# Sequence Variants of a Designed Minibinder against the Endoribonuclease Cas2

The target was the CRISPR-associated endoribonuclease Cas2 from Betaproteobacteria.

Target sequence: MSSLVVLAYDIADDRRRRRAARLCEQRMMRVQESVFEAWLTPAELQRLLDNLHAEIDPHADQIRAYTLNLRDFGRRQVLGAMPAAAPVEDYYLC

Starting minibinder, the first parent sequence: MREEFKFLEKELESLGDEQAREFLESLKNSPEFAKFYERNDDNALDFFFFLVEFLQEYVRRNGMSPSTVRQILRAFYRMLRKFS

A model of the two together, with the target as the first chain:
């Protein structure tokens, strides 16, 4: 089941930032300089986050992804310099 | 932060949407927002993160139509663009 996802990053290094942007642009619409929005399934989001994790420096960079569903949950994932809030798994609506 | 919030407040009020007004009232009355409002810095991105997280929790608790969620998000994006 797809959810509306807002993903934003804070990456200072130009090379890492450009690589992250390219990955996001494959599946998401850029809505601001460092903010992307898309309807993604949990598998699509996880795959994107795995790819982004490989590109960032966890001691300097941060990525946040918010899942906005109308029925049952919010999902927050933080990659990088700040401790993540406990992740909440998406529910599938059937 | 005052300028960012004043902008956002006007944007949300201009929507003419009851759920957006209810969201704005919930935001204004929250202790979490009071903390951010007291900060005197120019970090619009941190405020944007706070707003999205607040909206996420609000939708979880109260529900909200998809079109209203998108309108509120668009107001957040415009605020971020103007102040970052």
């Amino acid at each position: 089941m797809s959810s509306l996802v807002v993903l934003a990053y804070d990456i200072a290094d130009d090379r890492r930032r450009r690589r992250a942007a390219r990955l996001c642009e494959q599946r998401m619409m850029r809505v601001q300089e460092s903010v992307f929005e898309a309807w993604l399934t949990p598998a699509e989001l996880q795959r994107l986050l795995d790819n982004l994790h490989a590109e960032i420096d966890p001691h300097a960079d941060q990525i946040r992804a918010y899942t906005l569903n109308l029925r049952d949950f919010g999902r927050r994932q933080v990659l990088g310099a700040m401790p993540a809030a406990a992740p909440v798994e998406d529910y599938y609506l059937c | 932060m005052r300028e960012e919030f004043k902008f956002l407040e006007k944007e949300l009020e201009s929507l003419g949407d009851e759920q957006a007004r209810e969201f704005l009232e919930s935001l204004k009355n929250s202790p979490e927002f009071a903390k951010f409002y007291e900060r005197n810095d120019d970090n619009a991105l941190d405020f944007f993160f706070f707003l999205v997280e607040f909206l996420q929790e609000y939708v979880r608790r109260n529900g909200m139509s998809p079109s209203t969620v998108r309108q509120i998000l668009r107001a957040f994006y415009r605020m971020l663009r103007k102040f970052s």

All structures and binding outcomes reported here were computed, and none has been tested by experiment.

## 1. Glu53 to Met

Replacement of binder Glu53, in helix 4, with Met gave a far poorer predicted binder, so the starting design remained the parent sequence. In the parent, Glu53 lay against target Tyr66 and formed a salt bridge with target Arg76. The model placed the Met variant in no arrangement it could trust, so its new contacts are unknown. Met is uncharged and could not have kept the salt bridge, which probably accounts for at least part of the loss.

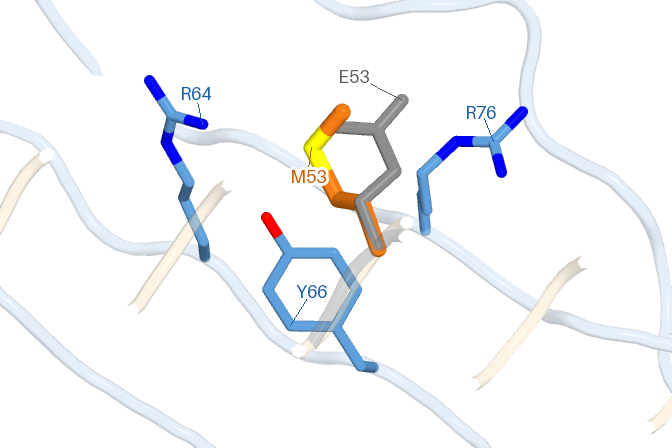
Close-up of Glu53 to Met, with the old side chain in gray, the new one in orange, and target residues Arg64, Tyr66 and Arg76 in blue. Only one of the repeated predictions is pictured each time, with dashes for its possible hydrogen bonds; the text goes by what most predictions agree on, which may be fewer bonds.

## 2. Phe49 to Trp

The second variant carried Trp in place of binder Phe49, one helical turn before Glu53. The predicted effect was strongly negative, and the parent sequence was unchanged. Phe49 had been in contact with target Ala8 and Arg64, a small side chain and a long charged one. No reliable pose was obtained with Trp. Both residues are aromatic, so the larger size of Trp is the likelier problem, perhaps because the space beside Ala8 and Arg64 was already filled.

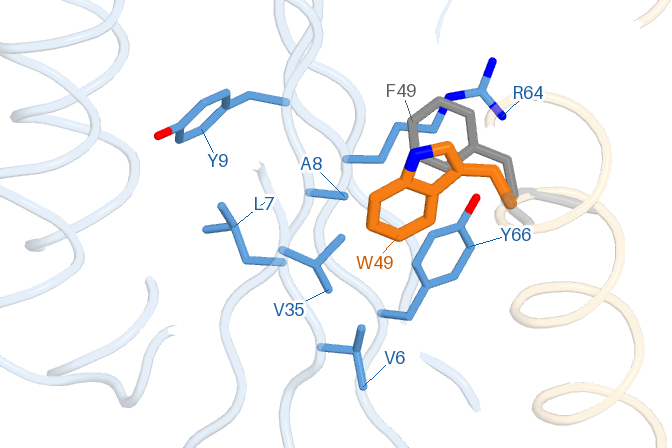
Close-up of Phe49 to Trp, with target residues including Ala8, Arg64 and Tyr66.

## 3. Gln56 to Glu

Binder Gln56, also in helix 4, was replaced with Glu. This too was a far poorer predicted binder and was not carried forward. The Gln side chain had formed hydrogen bonds to the backbone of target Thr67 and Arg75, while also lying against Leu68, Gly74 and Arg75. The model could not settle on a pose for the Glu variant. The two side chains are nearly the same size, so the added negative charge is the probable cause, although the nearby Arg75 might have been expected to tolerate it.

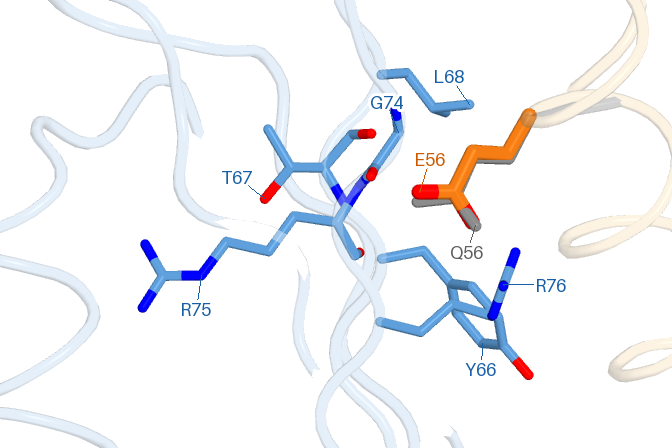
Close-up of Gln56 to Glu, with target residues including Thr67, Leu68 and Arg75.

## 4. Val52 to Met

Replacement of binder Val52 with Met produced a far better predicted binder, and this variant became the new parent sequence. Val52, in the middle of helix 4, had touched only target Tyr66. Met52 contacted both Tyr66 and Val6, and the longer side chain probably made that second hydrophobic contact possible.

The binder also shifted on the target. Glu53 now formed its salt bridge with target Arg64, while Phe49 lost its contact with Ala8 but kept the one with Arg64. These changes accompanied a single replacement, but how much each contributed cannot be separated.

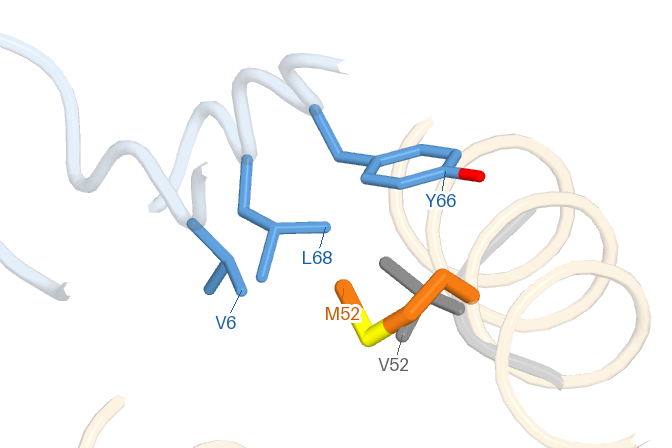
Close-up of Val52 to Met, with target residues Val6, Tyr66 and Leu68.

## 5. Val69 to Tyr

In helix 5, binder Val69 was replaced with Tyr. The variant was a far poorer predicted binder, and the Met52 design stayed as the parent sequence. Val69 had made a compact hydrophobic contact with target Leu70. With Tyr there, no dependable pose emerged. Tyr is much larger than Val and carries a polar hydroxyl group, so it may simply have been too bulky for a place that suited a small side chain.

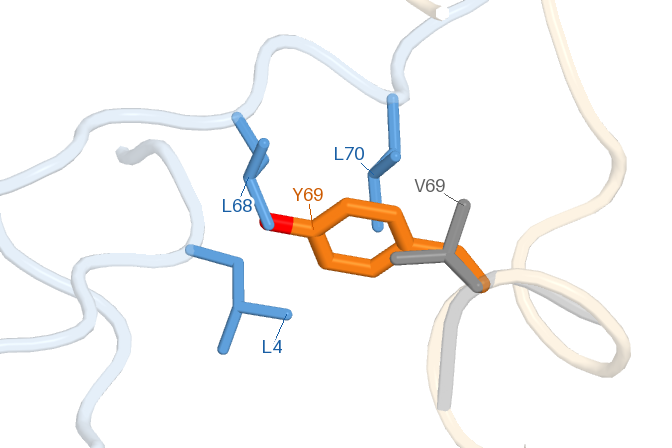
Close-up of Val69 to Tyr, with target residues Leu4, Leu68 and Leu70.

## 6. Phe49 to Val and Met52 to Leu

This variant combined two replacements in helix 4, Phe49 to Val and Met52 to Leu. Together they had a strongly negative predicted effect, and neither was kept. In the parent sequence, Phe49 lay against target Arg64, and Met52 reached Val6 and Tyr66. The variant's pose was too uncertain to show which contacts survived. Both new side chains are hydrophobic but shorter than those they replaced, so lost reach is a plausible explanation. The pair does not reveal which replacement did more harm.

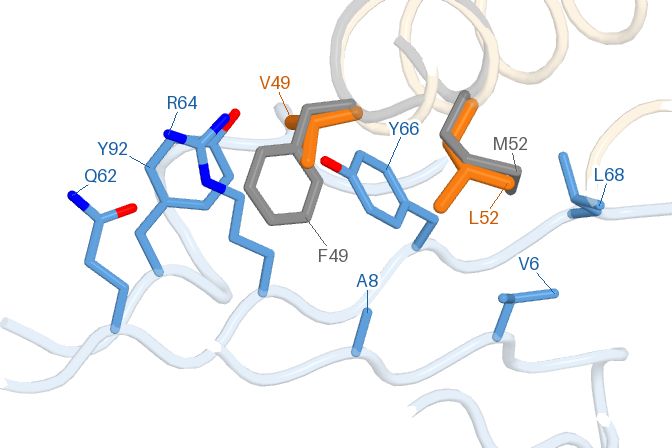
Close-up of Phe49 to Val and Met52 to Leu, with target residues including Val6, Arg64 and Tyr66.

## 7. Gly63 to Pro

Gly63 sits in the loop between binder helices 4 and 5. Its replacement with Pro was predicted to be neutral, and the parent sequence was retained. Gly63 had only grazed target Phe73, whereas Pro63 lay firmly against Phe73 and Arg76. Binder Ser65 also gained a contact with Phe73, but the salt bridge between binder Glu53 and target Arg64 was lost. The extra loop contacts may have done no more than offset that loss.

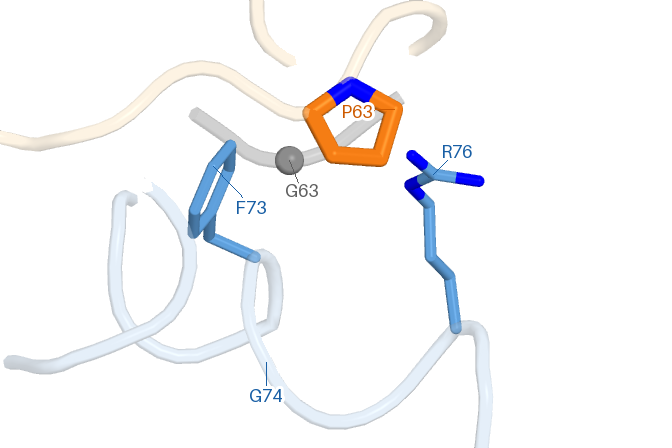
Close-up of Gly63 to Pro, with target residues Phe73, Gly74 and Arg76.

## 8. Arg60 to Asp

Binder Arg60, near the end of helix 4, was replaced with Asp, which reversed its charge. The result was a far poorer predicted binder, and Arg60 was retained. In the starting design this residue had rested on target Phe73, but in the current parent sequence it had no lasting contact with the target. The Asp variant yielded no trustworthy pose. The contacts therefore do not explain the size of the effect.

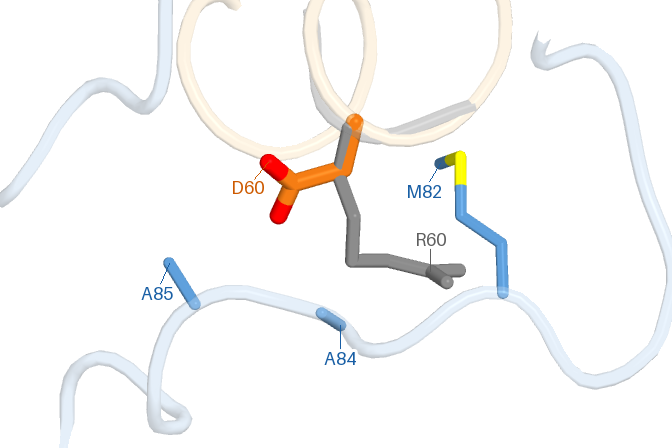
Close-up of Arg60 to Asp, with target residues Met82, Ala84 and Ala85.

## 9. Gln19 to Phe and Leu55 to Lys

Two distant binder positions were changed together: Gln19 to Phe in helix 2 and Leu55 to Lys in helix 4. The pair was predicted to bind far more poorly and was set aside. Gln19 had no stable contact with the target, while Leu55 lay against target Leu68. The pose of the double variant could not be trusted. A charged Lys is a poor match for a contact between two Leu side chains, so that replacement may have contributed, but neither was tested alone.

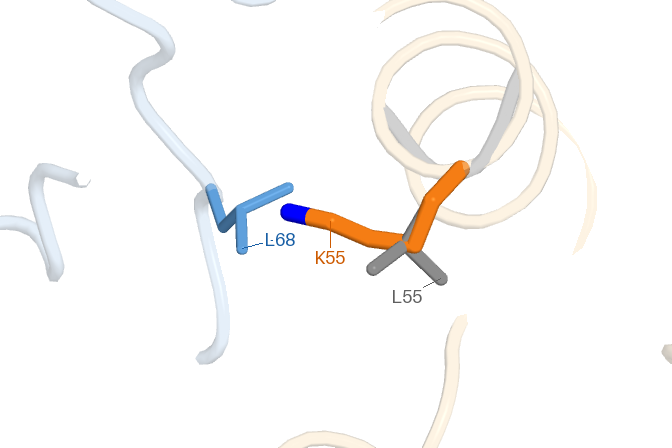
Close-up of Leu55 to Lys, with target residue Leu68.

## 10. Glu53 to Tyr and Gln56 to Met

The next variant replaced Glu53 with Tyr and Gln56 with Met, both in helix 4. The predicted effect of the combination was strongly negative, and the parent sequence stood. Glu53 had bridged to target Arg64 and lain against Tyr66. The Gln56 side chain had formed a hydrogen bond to the backbone of Thr67 while touching Leu68. No firm pose was found for the variant. The pair removed a negative charge and a polar amide from neighboring turns, a likely source of the loss, though the share due to each is unknown.

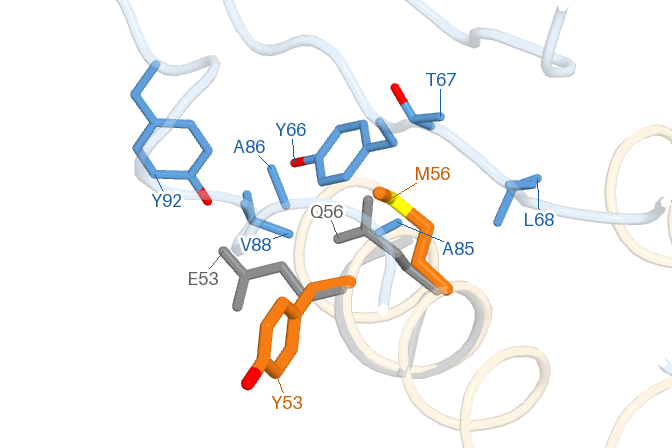
Close-up of Glu53 to Tyr and Gln56 to Met, with target residues including Tyr66, Thr67 and Leu68.

## 11. Leu45 to Ile

Replacement of Leu45, near the start of binder helix 4, with Ile gave a poorer predicted binder, and Leu45 was kept. Leu45 had lain against target Asp10, but Ile45 made no steady contact with the target. Elsewhere, Ser65 gained a contact with Phe73, and the salt bridge between Glu53 and target Arg64 disappeared. Leu and Ile are equally large and equally hydrophobic, so the branched shape of Ile close to the backbone may have been what did not suit this position.

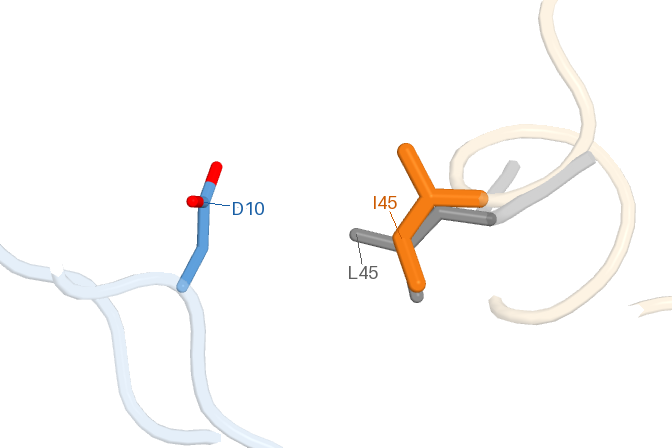
Close-up of Leu45 to Ile, with target residue Asp10.

## 12. Leu45 to Met and Pro66 to Leu

This variant paired Leu45 to Met with Pro66 to Leu, the latter in helix 5. It was a better predicted binder, and both replacements entered the new parent sequence. Met45 gave up the contact with Asp10 and only brushed target Ala8, Tyr9 and Ser34. Leu66 kept the contact Pro66 had made with Leu70 and added one with Trp39, while the binder shifted again. The larger hydrophobic contact at position 66 may have helped, but the gain belongs to the pair, since neither replacement was tested alone.

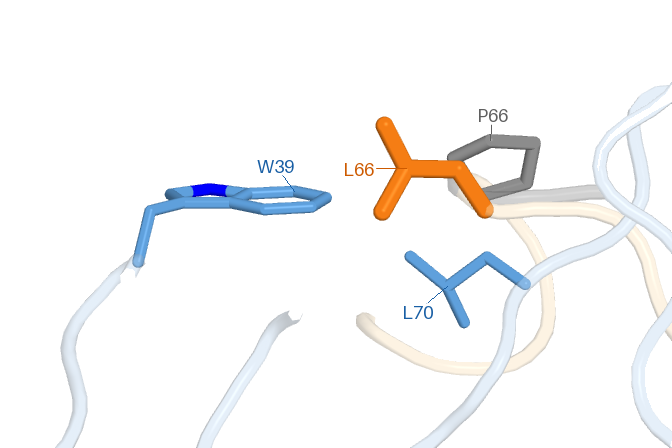
Close-up of Pro66 to Leu, with target residues Trp39 and Leu70.

## 13. Asn40 to Gly and Glu53 to Asp

Here Asn40, in a binder loop, became Gly, and Glu53 became Asp. The combined effect was predicted to be neutral, so the parent sequence was not replaced. Position 40 had no steady target contact before or after. Asp53 preserved the salt bridge with target Arg64 and the contact with Tyr66, and added a hydrogen bond to Tyr66. The backbone of Phe49 also gained a hydrogen bond to Tyr66, while the backbone of Tyr77 lost one to Gln32. The retained negative charge at position 53 probably explains why so little changed.

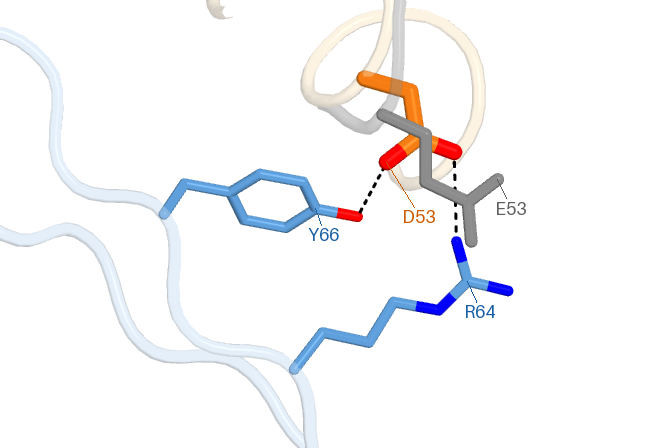
Close-up of Glu53 to Asp, with target residues Arg64 and Tyr66.

## 14. Glu53 to Asp and Arg61 to Lys

Glu53 to Asp was next combined with Arg61 to Lys in helix 4. This variant was predicted to bind about as well as the parent sequence, which was left as it was. Asp53 again held its salt bridge with Arg64, its contact with Tyr66 and a hydrogen bond to Tyr66. Position 61 had no steady contact with either side chain, and the backbone hydrogen bond from Tyr77 to Gln32 was lost. Both replacements conserved charge, consistent with the small effect.

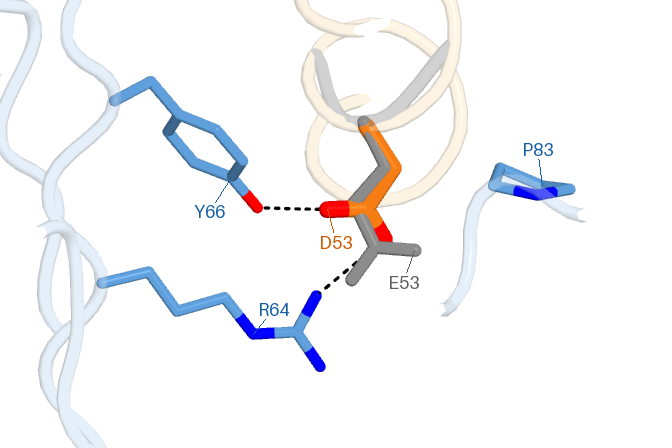
Close-up of Glu53 to Asp, with target residues Arg64, Tyr66 and Pro83.

## 15. Gly63 to Pro and Arg81 to Lys

Gly63 to Pro was combined with Arg81 to Lys, at the end of binder helix 5. The pair made a far poorer predicted binder and was rejected. In the parent sequence, Gly63 had only a marginal contact with target Arg71, and Arg81 lay against Gln32. The variant had no pose that could be relied on. Neither original contact seems substantial enough to explain so large a loss.

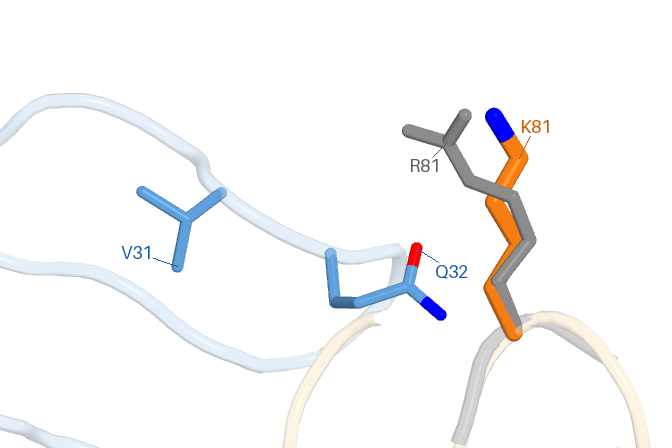
Close-up of Arg81 to Lys, with target residues Val31 and Gln32.

## 16. Gly63 to Pro

With Gly63 to Pro as the only replacement, the variant was again a poorer predicted binder, though the loss was smaller than for the pair. Gly63 was kept. The slight contact with target Arg71 vanished, and Pro63 made no steady contact of its own. The same replacement had been neutral in the earlier Met52 parent, where Pro63 touched Phe73 and Arg76. The rigidity of Pro may have suited the loop less well in the shifted pose.

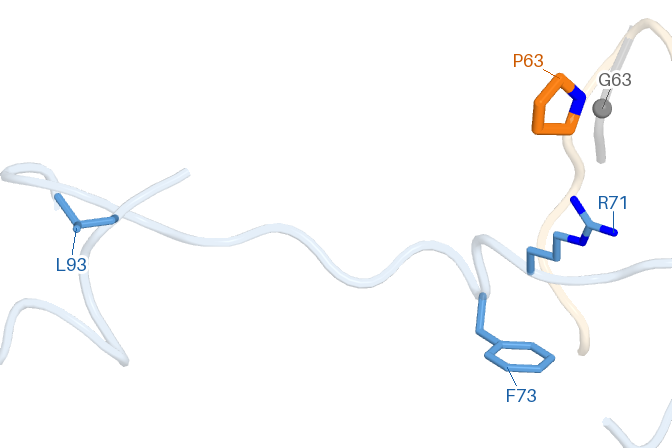
Close-up of Gly63 to Pro, with target residues Arg71, Phe73 and Leu93.

## 17. Arg81 to Lys

Arg81 to Lys, made alone, was predicted to be neutral, and the parent sequence was kept. Lys81 lay against target Gln32 just as Arg81 had. Both side chains are long and positively charged, which probably made them interchangeable here. The large loss seen when this replacement accompanied Pro63 was thus more than the two separate effects would suggest, and the contacts do not show why.

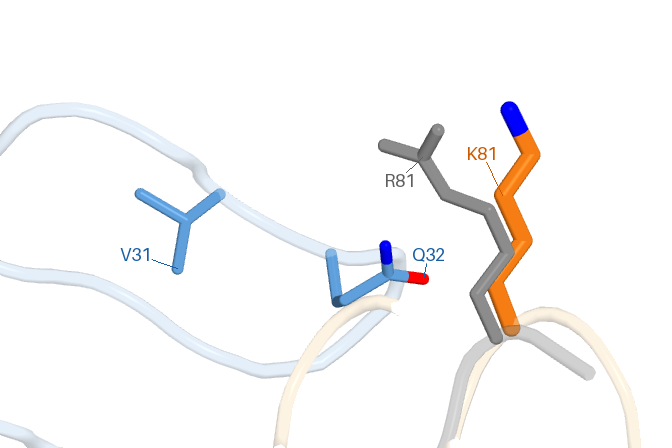
Close-up of Arg81 to Lys, with target residues Val31 and Gln32.

## Final sequence

The best predicted binder was the parent sequence established by Leu45 to Met and Pro66 to Leu, which also carried Val52 to Met. It was predicted to be far better than the starting design.

Final minibinder: MREEFKFLEKELESLGDEQAREFLESLKNSPEFAKFYERNDDNAMDFFFFLMEFLQEYVRRNGMSLSTVRQILRAFYRMLRKFS

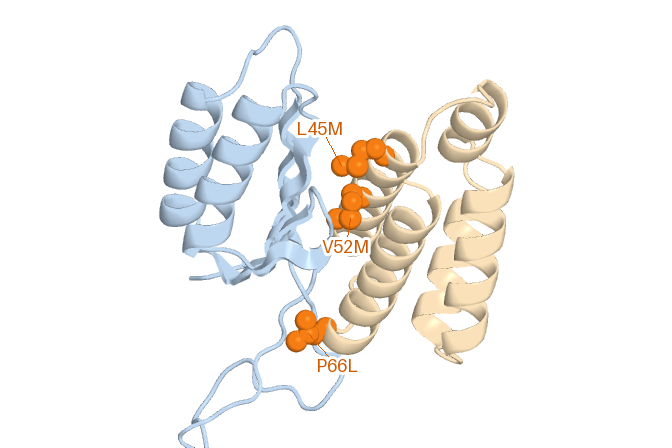
The whole final complex, with the target in pale blue, the binder in pale orange, and the side chains that differ from the start shown as orange spheres.

## What this target wants from a binder

The predictions favored a binder whose helices 4 and 5 cover a mostly hydrophobic surface with charged and polar groups at particular points. In helix 4, Met52 was preferred to Val, reaching target Val6 and Tyr66. Phe49, against Arg64, was best left alone: Trp was much worse, and Val failed alongside a change at position 52. Position 53 favored an acidic side chain to pair with Arg64. Asp served about as well as Glu in two combinations, whereas Met was much worse and Tyr failed as part of a pair. Gln56 was favored for its hydrogen bond to the backbone of Thr67; Glu was much worse, and Met was tested only in a failed pair.

In helix 5, Val69 suited the contact with Leu70, and Tyr there was strongly disfavored. Leu66 touched Trp39 and Leu70, but its benefit was never separated from that of Met45. Tyr77, which contacted Val31, Val35, Gln32 and Glu37, and Leu73, on Val6 and Leu68, were never varied, nor were Arg70 and Arg74, which formed salt bridges with Glu37. All are reasonable to keep, though their importance is untested. Position 81 accepted either Arg or Lys.

The predictions advised against Ile at position 45, a negative charge at position 60 and, in the final pose, Pro at position 63. Lys at position 55 is also doubtful, although it was tested only with a second replacement. The losses at positions 60 and 63 also show that a residue with little or no target contact can still matter to the predicted result.